User: A glutamate on one helix of a bacterial four helix bundle protein takes several hydrogen bonds from a nanobody's CDR2 in a modelled complex. The bundle is my target and the nanobody my binder.

Target: MNFEHLDVWKRSVKLSCEIYKSTANLKDYGFRDQLTRSALSVPSNIAEGVCRESFKEKSRFIDIARASLGEARTQIYIGDEIGYLPKGISQVWVLETKELAAMLTSLKNRFDSA

Starting binder: QVQLVESGGGVVQPGRSLRLSCAASGFTSDFVASGWYRQAPGKQRELVASITDYFGRPYYADSVKGRFTISRDNSKNTMYLQMNSLKPEDTAVYYCAKLPRGSYGDSDLVWGQGTQVTVSS

In silico complex, binder last:
Amino acid sequence: MNFEHLDVWKRSVKLSCEIYKSTANLKDYGFRDQLTRSALSVPSNIAEGVCRESFKEKSRFIDIARASLGEARTQIYIGDEIGYLPKGISQVWVLETKELAAMLTSLKNRFDSA
Amino acid sequence: QVQLVESGGGVVQPGRSLRLSCAASGFTSDFVASGWYRQAPGKQRELVASITDYFGRPYYADSVKGRFTISRDNSKNTMYLQMNSLKPEDTAVYYCAKLPRGSYGDSDLVWGQGTQVTVSS
Repeated sequence: MNFEHLDVWKRSVKLSCEIYKSTANLKDYGFRDQLTRSALSVPSNIAEGVCRESFKEKSRFIDIARASLGEARTQIYIGDEIGYLPKGISQVWVLETKELAAMLTSLKNRFDSA
Repeated sequence: QVQLVESGGGVVQPGRSLRLSCAASGFTSDFVASGWYRQAPGKQRELVASITDYFGRPYYADSVKGRFTISRDNSKNTMYLQMNSLKPEDTAVYYCAKLPRGSYGDSDLVWGQGTQVTVSS
């Protein structure tokens, strides 16, 4: 049980926390809840994958975390376009979701090769 | 009320450096994001660099990546833009902007009045 030491987990937790804090007063509750749920799913699935014993199951949960990043990044692009998120915030989050996805791809490849 | 005051602009030769400062004053709440924007004559205002409060990881436009560095000193409520290897294309009015907690969208940004940066030989 060492997911707490993974940079990808630590950074996904921070991203999720920041999204919660930055959208707390957004009045479109449907959009807010979708985005925060997608972002929260990332560190949750990383942790669950690491906690599984088989490498096949580890890889499956890492893939789910990657999919959640794609979902969150899409919602961030939409939030920017409809004026819910300022470009200063949305550009930071988009960059982070892309970097996290690359880290998860590397992690998944390690599990697939085990 | 929150007021943002930029300083550090000026006229410099290409290849030189400038450091912009953005001081925030007032009794208002936390900011959740901060950024530097610029507007060249005849062009639209564009985002140059930004940083979020909790995560603290910066974003840079491609045109300035590797040359500009955004930073902050939370104890002084001050944000900085270190601009190295300046080019004539960097000539613009530079604005700082901050998003207060509980606000969203570009229309809710608090803006400074701007500081001129001119890079010419």

How do they meet?

Model: That residue is the target's Glu18. CDR2 spans its helix and the one carrying Gly88 and Val92, while CDR3 reaches the target's loops at Leu26, Tyr84 and Pro86. Every structure and binding outcome here is computed, not measured. Numbering is sequential along each chain, not by an antibody scheme. Each trial is compared with the parent, the best design so far.

User: Should I prioritize Ser50Gly/Asp53Thr when choosing binders to make?

Model: No, predicted binding falls. In the parent's CDR2, Ser50 hydrogen-bonds to the backbone of target Gly88, and Asp53 only grazes Glu18. Glycine lacks the hydroxyl for that bond, a plausible cost, but the variant has no reliable pose and neither replacement is isolated.

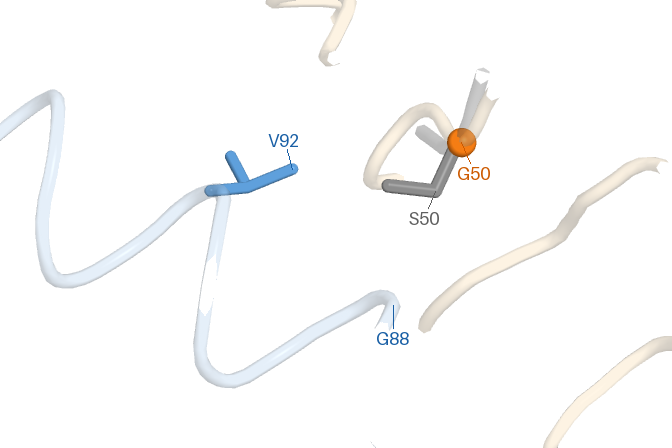
Ser50Gly near target Gly88 and Val92, with the old side chain gray, the new orange and the target's residues blue. Only one of the repeated predictions is pictured each time, with dashes for its possible hydrogen bonds; some don't hold up in repeat predictions, and the text doesn't count them.

User: Is it correct that Tyr59His outperforms the parent?

Model: No, it is predicted to underperform. Tyr59 in CDR2 rests against target Gln91 and Val92. The smaller, more polar histidine may cover them less well, though its placement is too uncertain to say.

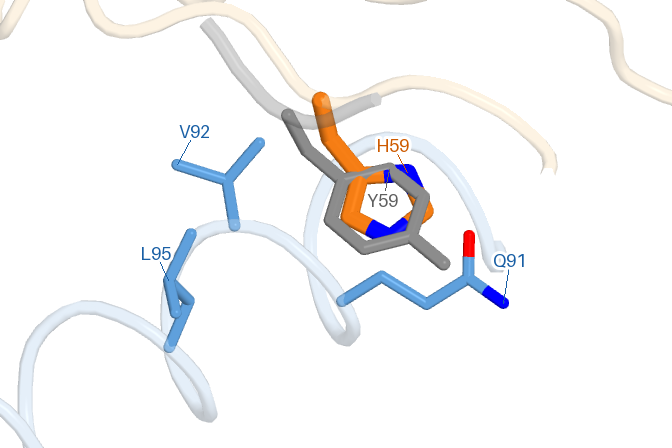
Tyr59His beside target Gln91, Val92 and Leu95.

User: Predict the effect of Val32Tyr/Gly105Asn on complex formation.

Model: It is predicted to be disfavoured. Val32 in CDR1 brushes target Ser22 and Ile89, while Gly105 in CDR3 makes a backbone-to-backbone hydrogen bond with Tyr84. Either larger residue might disturb the fit, but no dependable structure shows how.

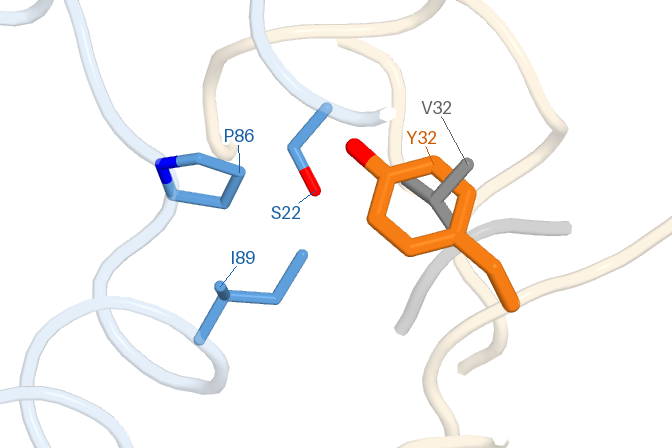
Val32Tyr with target Ser22, Pro86 and Ile89.

User: Were the binder to carry Gly56Thr/Asp106Tyr, how would it fare?

Model: Likely worse than the parent. Gly56 in CDR2 scarcely reaches target Glu18, and Asp106 in CDR3 lies against Pro86. Threonine could restrict the loop, or tyrosine could crowd the proline. Without a trustworthy pose, both remain guesses.

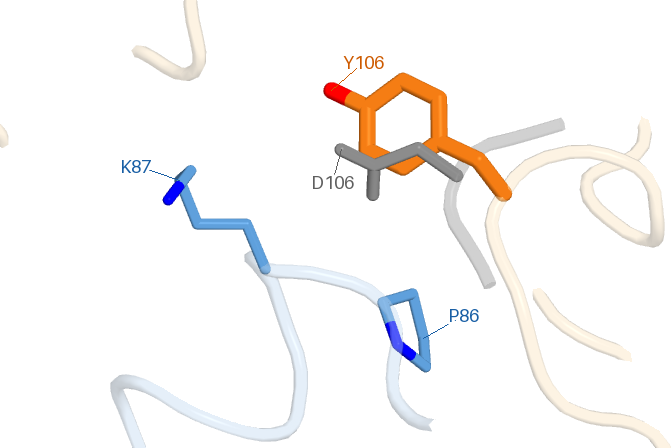
Asp106Tyr near target Pro86 and Lys87.

User: Should I prioritize Tyr54Leu/Phe55Val?

Model: Yes, predicted binding rises greatly, and this becomes the parent. In CDR2, Leu54 keeps target Cys17 and Glu18 but leaves Lys14 and Lys21. Val55 keeps Glu96 and trades Lys14 for Leu15, Glu18 and Val92. Both retain their backbone hydrogen bonds to Glu18, and binder Asp53 adds another. Smaller aliphatic side chains may let the loop settle between the helices and around the glutamate, although the credit belongs to the pair.

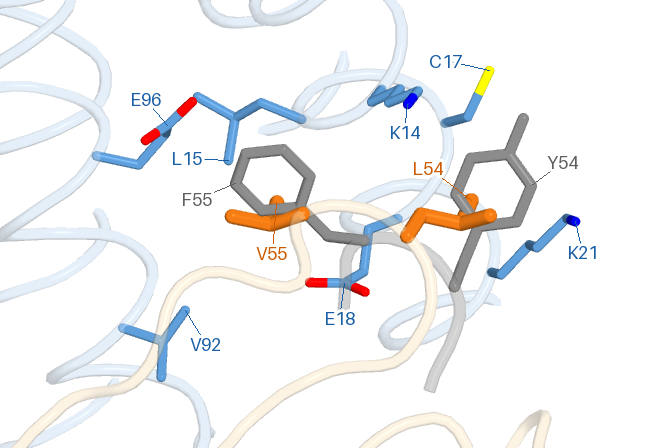
Tyr54Leu/Phe55Val among target Lys14, Leu15, Cys17, Glu18, Val92 and Glu96.

User: Is it correct that Asp53Glu/Val55Ile outperforms this parent?

Model: No, predicted performance is on par, so the parent stays. Glu53 keeps the backbone bond to target Glu18 and adds a salt bridge to Lys21, while Ile55 touches the same residues as valine. The bridge may only repay the cost of taking its charges out of water.

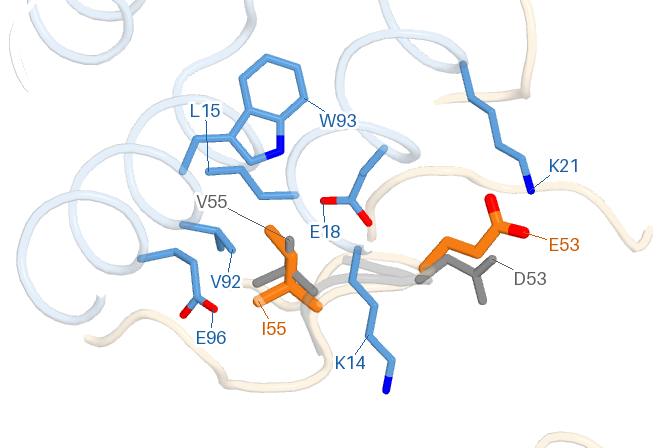
Asp53Glu/Val55Ile with target Leu15, Glu18, Lys21, Val92 and Glu96.

User: What does Tyr104Phe do to complex formation?

Model: It is predicted to leave it unaffected. Either ring at this CDR3 position lies against target Asn25 and Leu26, suggesting the hydroxyl is dispensable. Binder Leu99 gains contact with Ile89 without evident benefit.

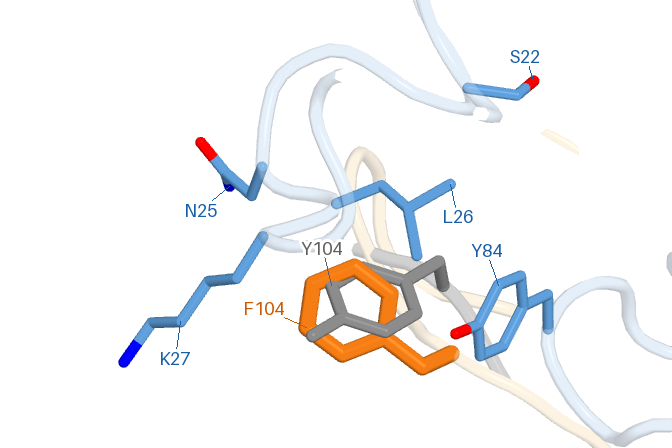
Tyr104Phe beside target Asn25, Leu26 and Tyr84.

User: How would the binder fare with Leu54Glu?

Model: Likely on par with the parent. Glu54 gives up target Cys17, preserves the Glu18 contacts and forms a salt bridge with Lys21. Charge pairing may compensate for lost hydrophobic contact. Leucine stays.

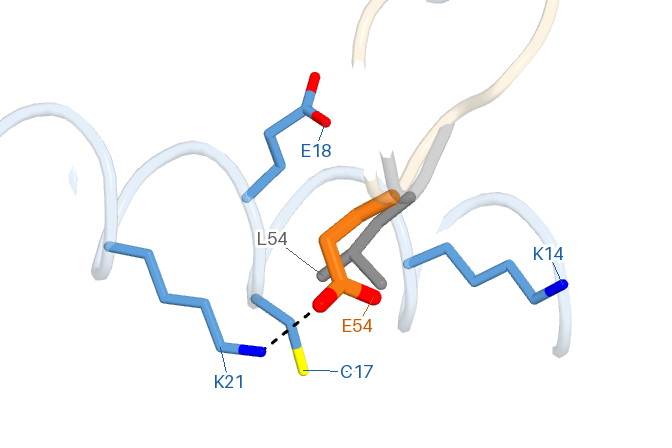
Leu54Glu near target Cys17, Glu18 and Lys21.

User: Does Arg57Lys deserve priority?

Model: Not particularly; predicted binding is unchanged. Arg57 in CDR2 forms salt bridges with target Glu96 and Glu99 but sits near the positive Arg11. Lysine keeps the Glu99 bridge and contact with Leu95, losing both the Glu96 bridge and the close approach to Arg11. Those changes may cancel.

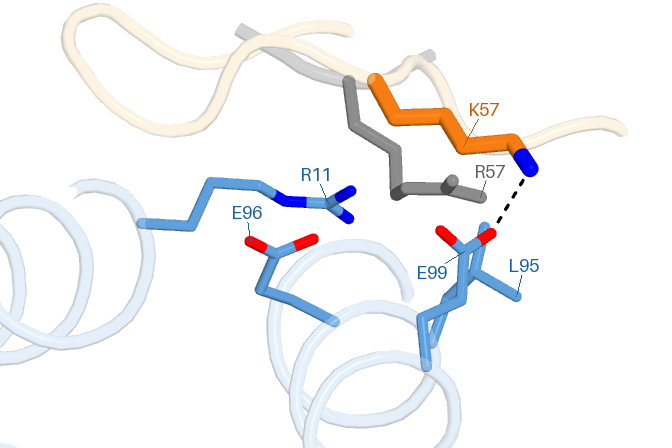
Arg57Lys with target Arg11, Leu95, Glu96 and Glu99.

User: Is it fair to say Tyr59Leu/Arg101Trp beats the parent?

Model: No, it is predicted to underperform. Leu59 still meets target Gln91 and Val92. In CDR3, Trp101 removes a positive charge near Lys21 and lies against that lysine and Glu18. Binder Val32 and Leu99 gain contacts, but framework Leu47 loses target Lys87 and Gly88, and binder Val55 loses Val92. This trial alone cannot assign the loss to either replacement.

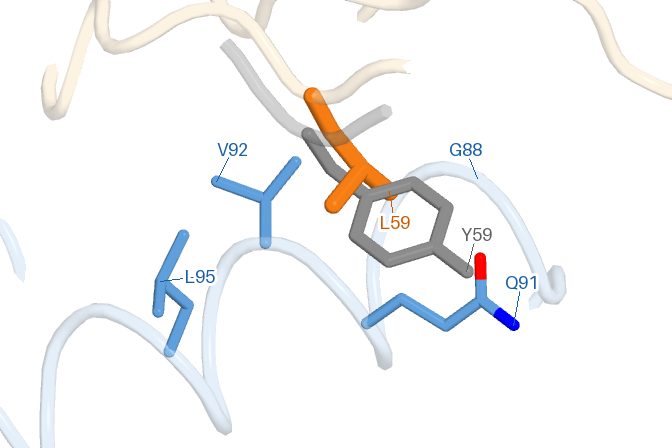
Tyr59Leu, from the paired replacement, beside target Gly88, Gln91 and Val92.

User: Predict how Ser50Pro affects complex formation.

Model: Formation is predicted to be disfavoured. Proline touches target Val92 but loses serine's hydrogen bond to Gly88. Binder Leu47 also leaves Lys87 and Gly88, and Tyr59 leaves Gln91. New hydrogen bonds from binder Tyr59 and Tyr104 apparently do not compensate. Like the glycine variant, this suggests the serine hydroxyl helps seat the binder.

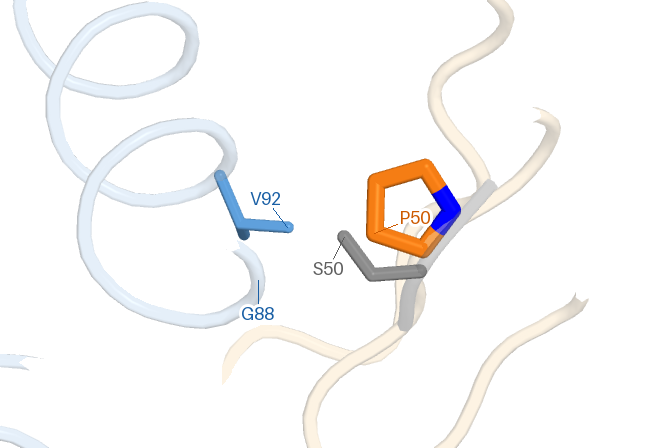
Ser50Pro near target Gly88 and Val92.

User: Were the binder to carry Pro58Gly, how would it compare?

Model: Likely level with the parent. Either residue at this CDR2 position only skims target Leu95, so proline's rigidity seems unimportant here. Binder Arg57 picks up Val92 to no clear effect.

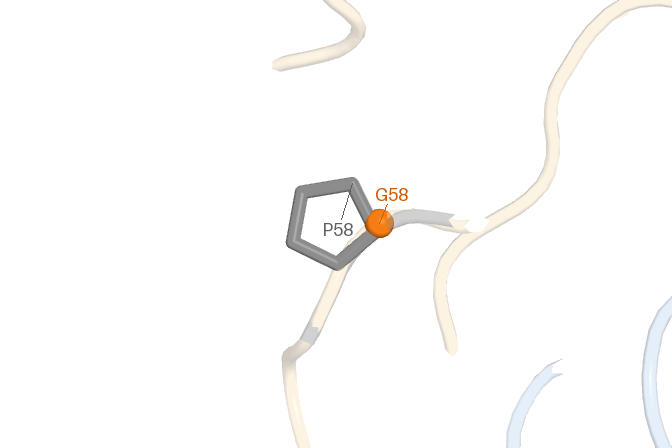
Pro58Gly, with no target residue close enough to be drawn.

User: Should I put Thr52Asn/Ser103Thr high on my list?

Model: No, predicted binding falls sharply. Thr52 in CDR2 links both target helices, hydrogen-bonding to Glu18 while nestling against Ile89 and Val92. Ser103 in CDR3 hardly reaches Ser22. Losing threonine's compact mix of hydroxyl and methyl is the likelier cause, but the replacements come together and the variant cannot be placed reliably.

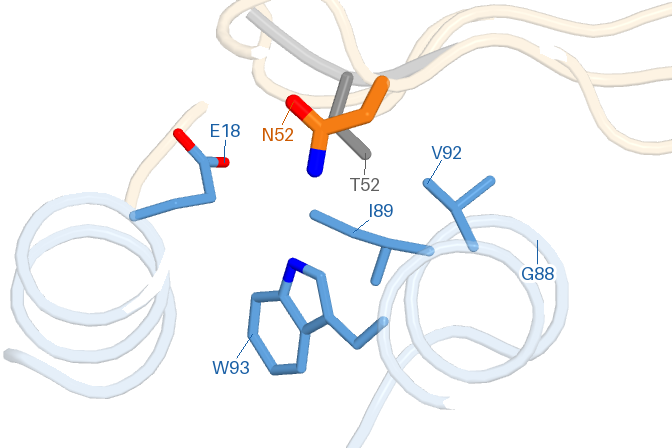
Thr52Asn among target Glu18, Ile89, Val92 and Trp93.

User: Does Tyr59Leu alone outperform the parent?

Model: No, it underperforms in the prediction. Leucine retains target Gln91 and Val92, yet binder Leu47 again loses Lys87 and Val55 loses Val92, despite gains elsewhere, including a salt bridge from binder Asp30 to Lys21. Since histidine also falls short, tyrosine's larger ring may help position its neighbours. Leu59 could thus account for the earlier loss alongside Trp101.

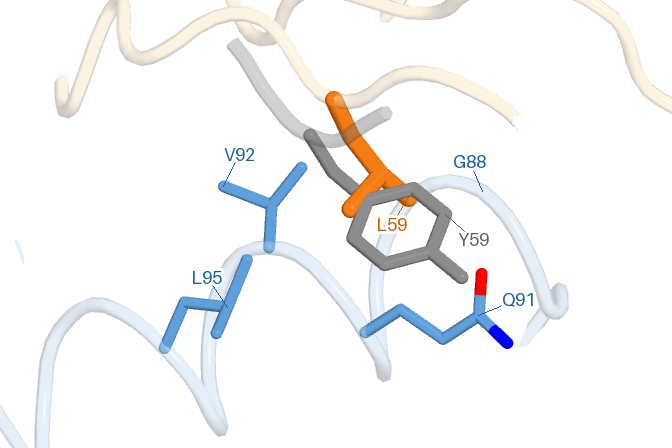
Tyr59Leu alone, with target Gln91, Val92 and Leu95.

User: What do you predict for complex formation with Ala33Leu?

Model: It is predicted to be favoured, and Leu33 joins the parent. Alanine in CDR1 reaches only target Ile89, whereas leucine also meets Pro86 and Gly88. The longer hydrophobic side chain probably fills spare room where the target's loop enters the helix.

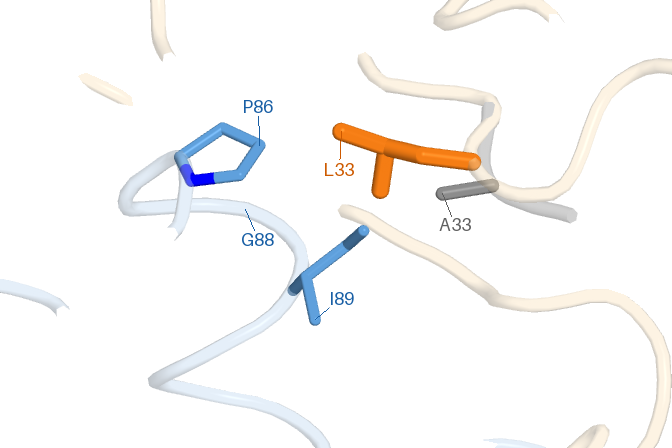
Ala33Leu beside target Pro86, Gly88 and Ile89.

User: How would Leu54Lys fare against that parent?

Model: Likely worse. Leu54 here touches target Cys17, Glu18 and Lys21. Lysine keeps the Glu18 contacts but loses Cys17 and brings a positive charge near Lys21, while binder Arg57 loses its Glu96 bridge. Because glutamate is tolerated here, repulsion is a better explanation than lost hydrophobicity alone.

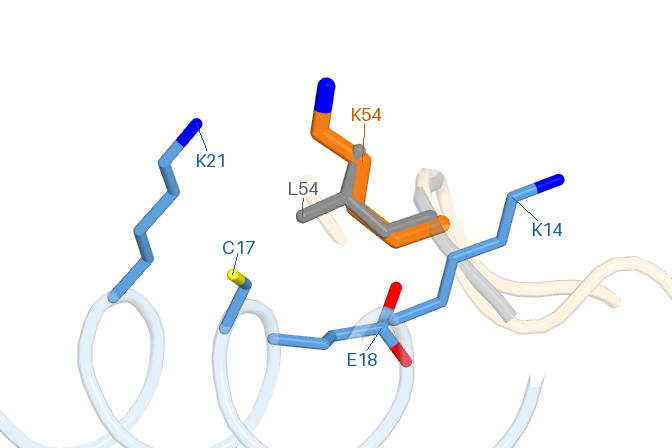
Leu54Lys near target Cys17, Glu18 and Lys21.

User: Should I prioritize Arg57Thr?

Model: There is no particular reason to; computed binding is about the same, and arginine stays. Threonine touches only target Leu95, giving up the Glu96 and Glu99 bridges while escaping Arg11. As with lysine, this suggests that these charge interactions bring little net benefit.

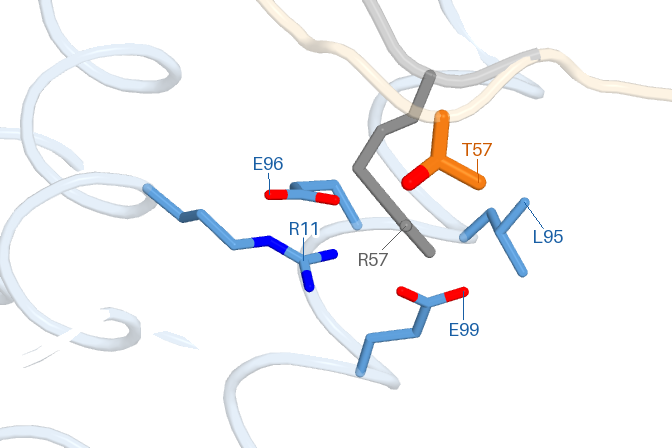
Arg57Thr with target Arg11, Leu95, Glu96 and Glu99.

User: Is it correct that Arg101Tyr outperforms the parent?

Model: Yes, it is predicted to, and it is carried forward. Arginine holds a like charge near target Lys21, whereas neutral tyrosine rests against that lysine, plausibly turning repulsion into useful contact. Binder Val32 gains Glu18 and Ile89, although Thr52, Leu54 and Tyr104 each shed some packing.

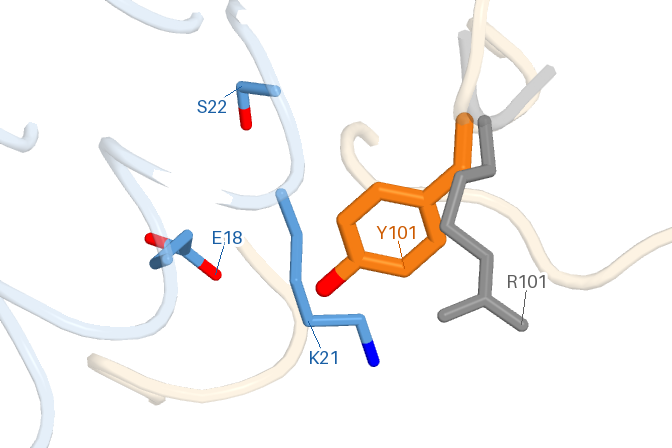
Arg101Tyr beside target Glu18, Lys21 and Ser22.

User: Which design is best overall?

Model: The one carrying Ala33Leu/Tyr54Leu/Phe55Val/Arg101Tyr. It is predicted to bind far better than the start, with a confidently modelled interface.

Final binder: QVQLVESGGGVVQPGRSLRLSCAASGFTSDFVLSGWYRQAPGKQRELVASITDLVGRPYYADSVKGRFTISRDNSKNTMYLQMNSLKPEDTAVYYCAKLPYGSYGDSDLVWGQGTQVTVSS

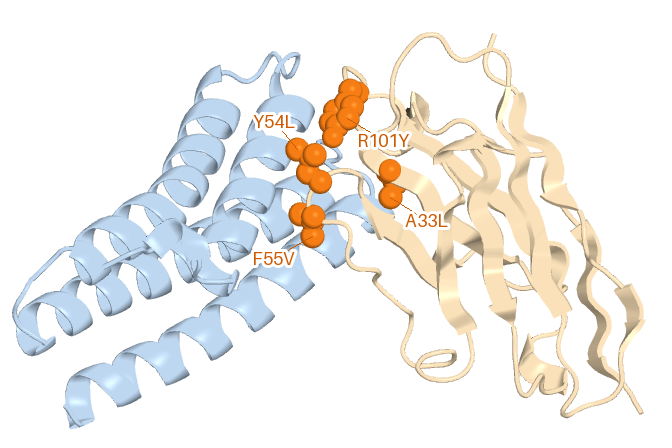
The whole final complex, target pale blue and binder pale orange, with side chains that differ from the start as orange spheres.

User: What does this target want from a binder?

Model: The predictions favour a CDR2 that surrounds target Glu18 with hydrogen bonds, from Thr52 and the backbone of binder residues 53 to 55. Leucine at 54 with valine at 55 suits it much better than the aromatic pair.

Along the target's stretch from Pro86 to Val92, they favour a hydrophobic leucine at binder position 33, serine's hydroxyl at 50 and tyrosine's ring at 59, with framework Leu47 alongside. In CDR3, a neutral tyrosine at 101 suits target Lys21, and either tyrosine or phenylalanine serves at 104. Binder positions 57 and 58 tolerate the replacements tried, and added salt bridges bring no clear predicted gain.

The predictions argue against positive charge near target Lys21, against removing the hydroxyl at binder position 50 or shrinking Tyr59, and, less certainly, against replacing Thr52.